Binding an exposed strand and its neighboring helices on a GIY-YIG nuclease family protein

An exposed beta strand beside a helix poses a double chemical problem: a partner must satisfy the strand's backbone hydrogen bonds while fitting its side chains to an uneven surface of greasy, polar and charged groups. Here that surface belongs to a GIY-YIG nuclease family protein from Methylobacteriaceae, and the partner is an 86-residue minibinder. All structures and effects on binding described here are computed predictions, not laboratory measurements.

Target: MPFLLARLLHFFRLAIAISFPVPGTSLRVAGDSLTDVQVIAADWADLPRLQAWLAERRYGGVYVLVGRRDGRTRVRVGEGVKLWTRLGDHKADPLLAFVEEVYVLVSPSFHKGATVYLQEQLSEIVQAEPGLDYHKGCGPLAGFPLGDADRKSLDLSVLFGLSLFHAAGLRVLQPSQSRLARQVAALLAEAA

Starting design: DDEFHFFSVYKNADGKIAVYEFQTNTYYDADGNEVTLEEAKESMKDNAAPLDSDGLKEAARKKGGIQTDEFVVAPSVEDLFAALRQ

Predicted starting complex, target first:
């Protein structure tokens, strides 16, 4: 059984669902049938609707702010355990006037150590992409130690999150082959 | 030799398929030929909107419907199409 399951995960398929819970607005939710990980996205002008959605569910996670500056796509990555408050603070920040869209990756299980780790992983992906203009924020204080099982679980959340970001409209995240190999190896090891 | 590629697989009402490969930003038609985004949209007719982020947003503005694709991980585009053909 472990041998057969490992062979099946070598060719992995995941059904993606998109919902638009408020017709006529930009607010959209991408999810899958297998995990509790979601991406919620909106135009920056619709931020209050996103904030209400997150606050109702009390979601923490990692966010990606996207816009244009000087002819380039500019990106800011951040995290929070109270995303609705954190994003509200950013709306008032004049240094973030470039922001046109917001994408958040959330799960009911994301605690502070998880959100810090996820921010680090997504920031590495953004910084490695030569076409993106990375907006450096305040760095985190200290990292939070995570056990091997926790890191592997969150690496899978990043892997599934890439597909959900893409489905929600964020197509500029391109992980390196070395990152993909690590993430797929973690997936295959879990299956064994 | 353990490369892995990420794909979105779209299907329309006629059963036609289009494929998008993340790492190369490349679209493929049902025969596995590289095509442009516009060629993929033309072939997908009633389900062309999900093929790019602008089309998806425009559909949301007009319809509000739920749209679905499959996220696929495979060693190569050739392996993907071999699996899709059975």
């Amino acid at each position: 059984m472990p041998f057969l399951l490992a062979r099946l995960l070598h060719f992995f398929r995941l059904a993606i669902a998109i919902s638009f819970p408020v017709p006529g607005t930009s607010l959209r939710v991408a999810g899958d049938s297998l995990t509790d990980v979601q991406v919620i996205a909106a135009d920056w002008a619709d931020l209050p609707r996103l904030q209400a959605w997150l606050a109702e569910r009390r979601y923490g996670g990692v966010y990606v702010l996207v816009g244009r500056r000087d002819g380039r796509t500019r990106v800011r990555v951040g995290e929070g355990v109270k995303l609705w408050t954190r994003l509200g603070d950013h709306k008032a920040d004049p240094l973030l006037a470039f922001v046109e869209e917001v994408y958040v990756l959330v799960s009911p299980s994301f605690h502070k150590g998880a959100t810090v780790y996820l921010q680090e992983q997504l920031s590495e992906i953004v910084q490695a992409e030569p076409g993106l203009d990375y907006h450096k924020g305040c760095g985190p204080l200290a990292g939070f130690p995570l056990g091997d099982a926790d890191r592997k679980s969150l690496d899978l959340s990043v892997l599934f999150g890439l597909s959900l970001f893409h489905a929600a409209g964020l197509r500029v995240l391109q992980p390196s082959q070395s990152r993909l190999a690590r993430q797929v190896a973690a997936l295959l090891a879990e299956a064994a | 030799d353990d490369e892995f590629h990420f794909f979105s697989v779209y299907k329309n009402a006629d059963g036609k398929i289009a494929v998008y490969e993340f790492q190369t930003n490349t679209y493929y038609d049902a025969d596995g030929n590289e095509v442009t985004l516009e060629e993929a949209k033309e072939s997908m007719k009633d389900n062309a909107a999900p093929l790019d982020s602008d089309g998806l947003k425009e559909a949301a503005r007009k319809k509000g419907g739920i749209q679905t694709d499959e996220f696929v991980v495979a060693p190569s585009v050739e392996d993907l199409f071999a699996a899709l053909r059975q």

Binder residues 67 to 73 pair with target residues 12 to 18, while binder Y20 and F22 rest against the helix bearing target H166. Each trial mutates the best design so far and is compared with it.

Trial 1, Y10F+F71P, gives a far poorer predicted binder. Binder F71 originally pairs its backbone with target L14 and touches target L14, I16 and S163, whereas binder Y10 only grazes the site. The variant cannot be placed reliably, so its contacts are unknown. Proline lacks an amide hydrogen and plausibly disrupts the strand pairing, although its effect is not isolated.

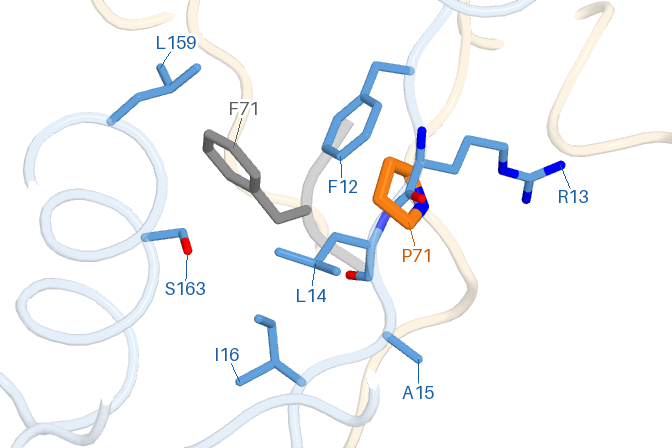
F71P, overlaid on the earlier pose near target L14, I16 and S163, with the old side chain gray, the new one orange and target residues blue. In every panel, a dashed line is a polar contact in that particular model; the text goes by what most predictions agree on, which may be fewer bonds.

Trial 2 makes I66T+Q67Y, and predicted binding is much stronger. Binder Y67 keeps the backbone hydrogen bond to target I18 and adds contact with target F20, while position 66 remains at the fringe. An aromatic ring meeting another is a reasonable explanation, though threonine's preference for strands may contribute. Both mutations are carried forward.

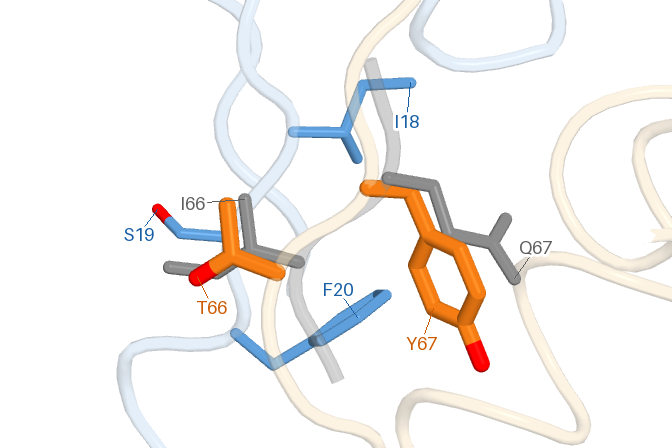
I66T+Q67Y beside target I18, S19 and F20.

In trial 3, F22W+V77P is expected to help. Binder F22 touches target H166; the larger tryptophan also covers target L162 and S163, preserving a backbone hydrogen bond to target Q174. Broader coverage of the helix probably matters, since binder position 77 has no lasting target contact in either form. This becomes the best design so far.

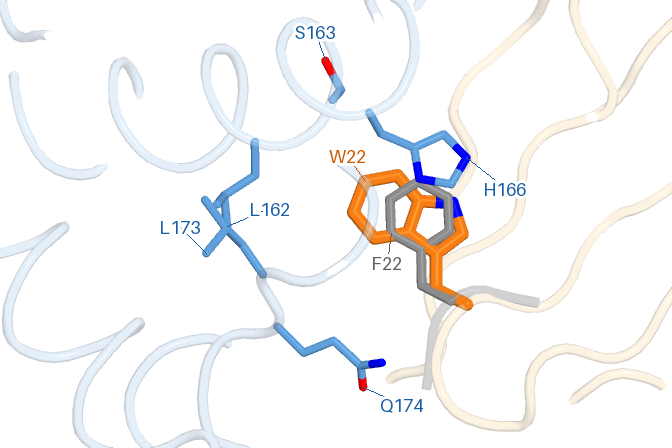
F22W with target L162, S163, H166 and Q174.

Trial 4, W22L+T66E, is expected to be a weaker binder and is dropped. Leucine retains the bond to target Q174 but loses target L162, S163 and H166, and glutamate only brushes the target strand. New contacts elsewhere, with target R171 and T25, apparently cannot make up for uncovering the helix.

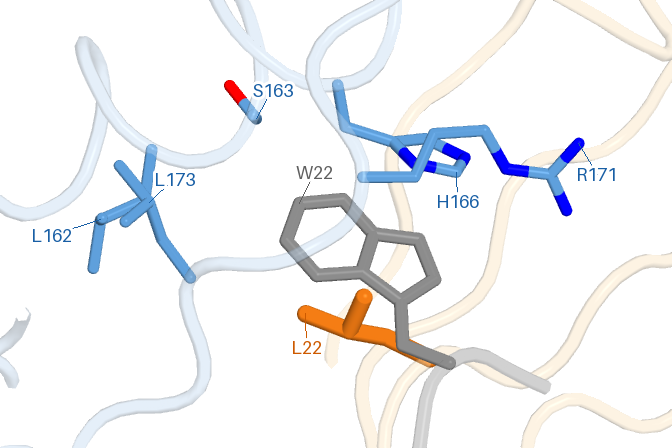
W22L near target L162, S163 and H166.

With D1M+S8F in trial 5, predicted binding is essentially unchanged. Binder position 8 exchanges a hydrogen bond to target H166 for ring contacts with target S163 and H166, perhaps an even trade. Position 1 makes no persistent contact before or after. Neither mutation is kept.

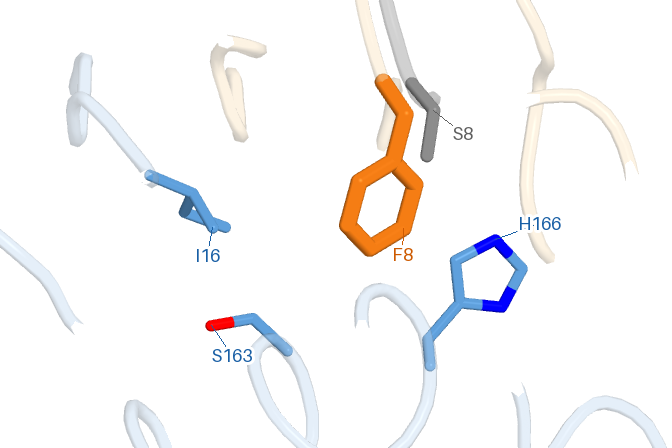
S8F with target I16, S163 and H166.

Trial 6 introduces F6M+A60W, which is expected to hurt greatly. Methionine touches target Q177 in place of P175 and L180. Tryptophan stays against target F20 and S26 and reaches T25, but the backbone bond to target G24 disappears. Lost hydrophobic contact or crowding of the target loop could be responsible, and the pair is discarded.

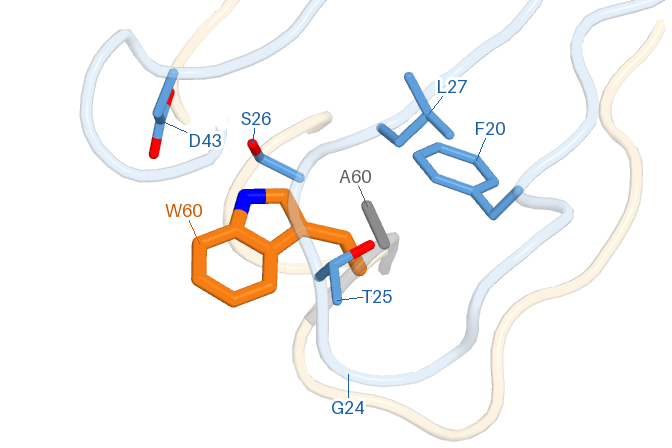
A60W among target F20, G24, T25 and S26.

Trial 7, W22L+Y67I, yields a much poorer predicted binder and is set aside. Leucine contacts target H166 and R171 but leaves L162 and S163. Isoleucine still pairs with target I18 and touches F20, while binder F71 shifts from target F12 and L14 toward I16. Removing both rings may loosen the fit across the site.

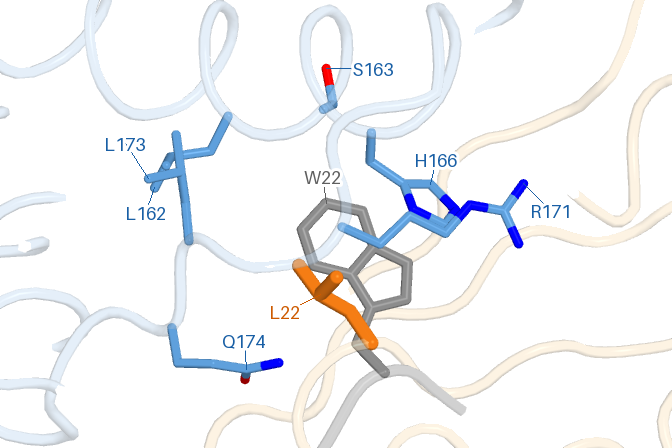
W22L beside target L162, S163, H166 and R171.

Trial 8 makes E70L+F71V, and predicted binding is weaker. Leucine remains against target R13 but cannot form glutamate's salt bridge. Valine preserves the backbone pairing and touches target I16, yet loses side-chain contact with target F12, L14 and L159. Either loss could explain the result, and neither mutation is retained.

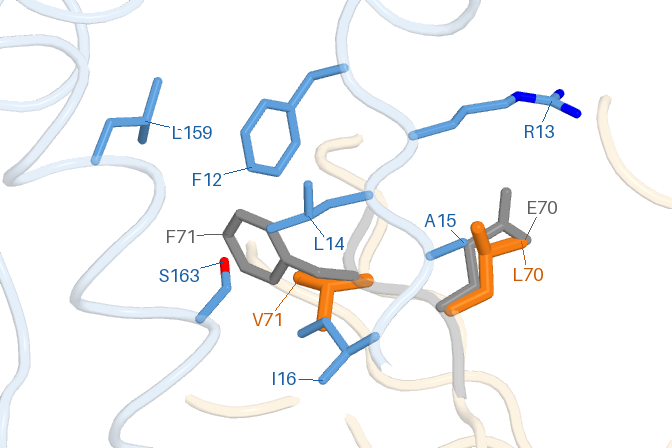
E70L+F71V with target F12, R13, L14, I16 and L159.

In trial 9, F4L+Y67I is expected to hurt and is not adopted. Binder F4 spans target H10, Q177, L180 and V184, whereas leucine keeps only the L180 contact and a backbone bond to Q177. Isoleucine has the same partners as tyrosine. Reduced hydrophobic coverage is a plausible cost at either position.

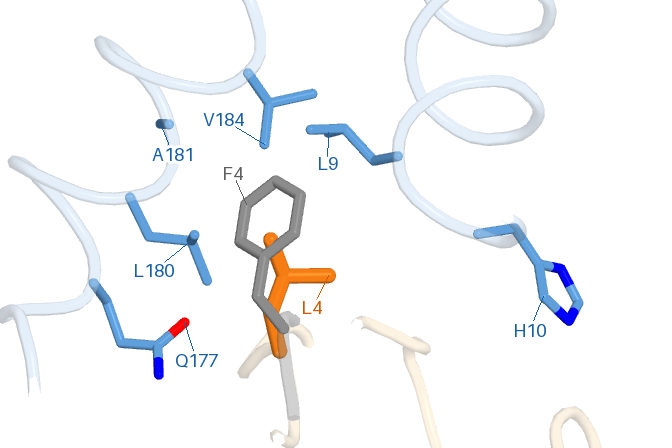
F4L among target H10, Q177, L180 and V184.

Trial 10, W22A+D69Y, is expected to be a far weaker binder and is rejected. Alanine gives up the contacts with target L162, S163 and H166. Tyrosine maintains strand pairing, lies against target I16 and A167, and hydrogen-bonds to the latter's backbone. These additions seem unable to replace the tryptophan, though they may carry a cost of their own.

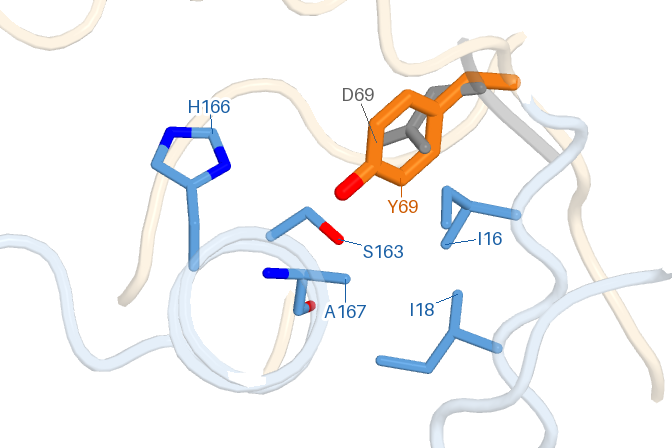
D69Y near target I16, H166 and A167.

Trial 11 brings F6W+K57Q, leaving predicted binding about the same. Tryptophan meets target P175 and L180 just as phenylalanine does, and glutamine replaces the salt bridge to target E101 with a hydrogen bond. Retaining the same partners may explain the tolerance. The best design so far stands.

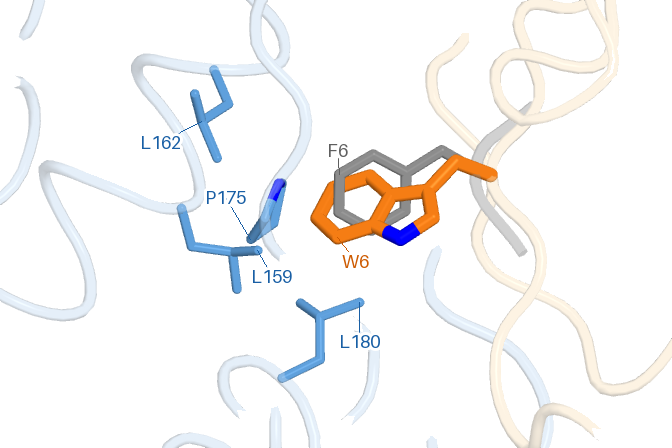
F6W beside target P175 and L180.

Trial 12, Q23D+A60G, produces a better predicted binder. Binder Q23 hardly reaches target Q174, whereas aspartate forms a hydrogen bond to target S176. Glycine loses the contacts with target S26 and G24 and only skims F20, while binder F4 moves toward target L188. The new polar bond or extra room beside the loop may be the benefit. Both mutations are carried forward.

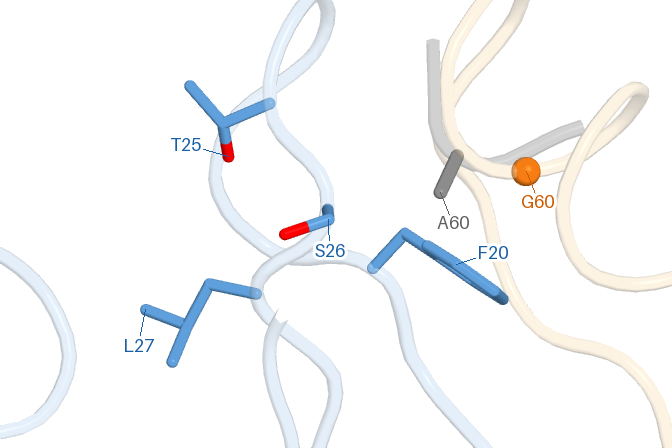
A60G near target F20, T25 and S26.

With W22L+T66I in trial 13, predicted binding is much weaker. Leucine holds target H166 and P175 but loses L162 and S163. Binder T66 by now hydrogen-bonds to target S19, which isoleucine can only touch, and binder R61 loses its links to target G24 and D43. These polar losses may compound the smaller footprint on the helix. The pair is dropped.

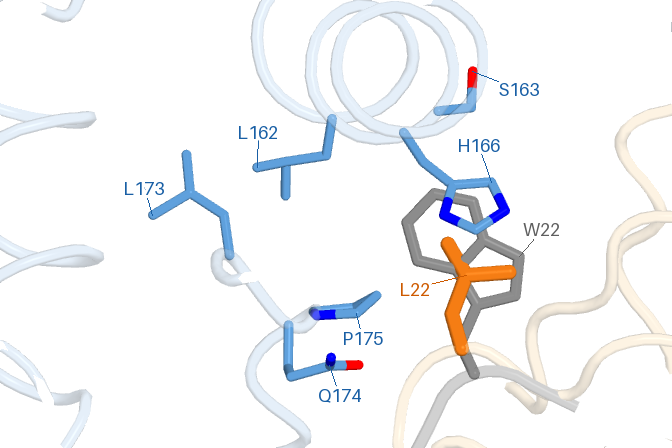
W22L with target L162, S163, H166 and P175.

Trial 14, D1Y+Y67I, is a poorer predicted binder and is not kept. Position 1 still has no stable target contact, which points toward position 67. Isoleucine retains the backbone bond to target I18 and the F20 contact, so its own partners do not explain the decline. Binder L56 does lose target F20, suggesting that tyrosine supports the surrounding cluster.

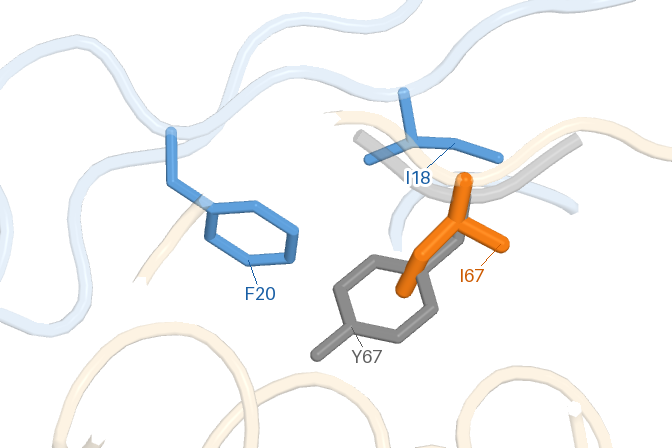
Y67I beside target I18 and F20.

In trial 15, L56V+F71Y is expected to hurt substantially. The shorter valine keeps target A168 but no longer reaches F20. Tyrosine's side chain leaves target L14 and L159 for I16, H166 and A167, hydrogen-bonding to the last two. Its hydroxyl may draw the ring out of a favorable hydrophobic seat, although the mutations cannot be separated. Both are discarded.

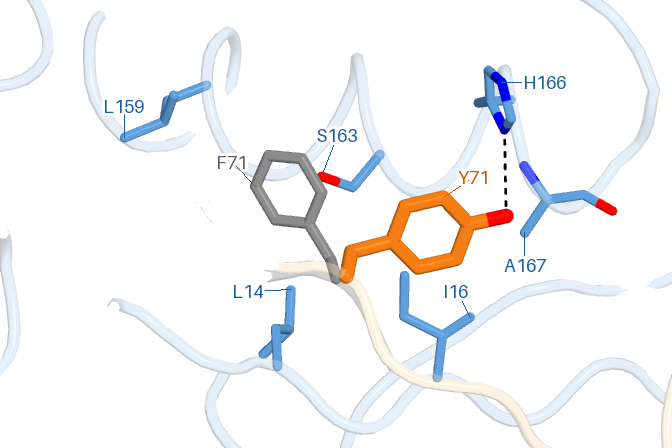
F71Y among target L14, L159, H166 and A167.

Trial 16, R61S+V72M, is expected to be a weaker binder and is left behind. Binder R61 makes a salt bridge to target D43, touches T25 and shares a backbone bond with G24; serine scarcely meets that loop. Methionine keeps target R13 but loses F11. Both the missing charge pair and the missing hydrophobic contact may count.

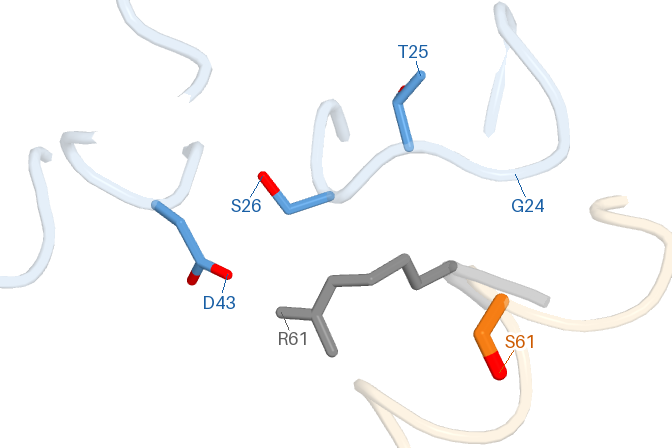
R61S near target G24, T25 and D43.

The best design overall comes from trial 12 and carries F22W+Q23D+A60G+I66T+Q67Y+V77P. It is a far better predicted binder than the starting design, with a confidently modelled interface.

Final design: DDEFHFFSVYKNADGKIAVYEWDTNTYYDADGNEVTLEEAKESMKDNAAPLDSDGLKEAGRKKGGTYTDEFVVAPSPEDLFAALRQ

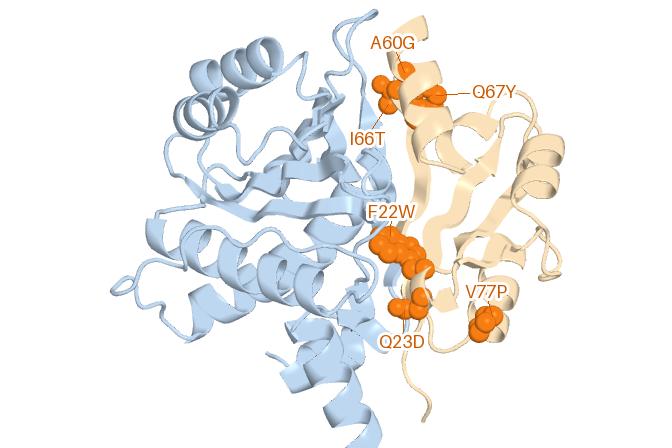
The final complex, with the target pale blue, the binder pale orange and side chains that differ from the start as orange spheres.

The predictions favor an unbroken binder strand whose positions 67, 69, 71 and 73 pair with target I18, I16, L14 and F12. Around it they favor aromatic side chains: tyrosine at 67 against target F20, phenylalanine at 71 against target L14 and L159, tryptophan at 22 across target L162, S163 and H166, and phenylalanine at 4 near target V184. Binder L56 adds hydrophobic cover for target F20. At the polar margins, the preferred design matches binder E70 with target R13, binder R61 with target D43, and binder D23 and T66 with target S176 and S19, while keeping position 60 small.

Because the mutations come in pairs, these individual preferences remain inferences. The predictions argue against proline in the pairing strand, aliphatic replacements at 22 or 67, valine or tyrosine at 71, bulk at 60 and removal of the charges at 61 and 70. They also suggest that fresh contacts elsewhere are a poor exchange for a well-seated aromatic ring.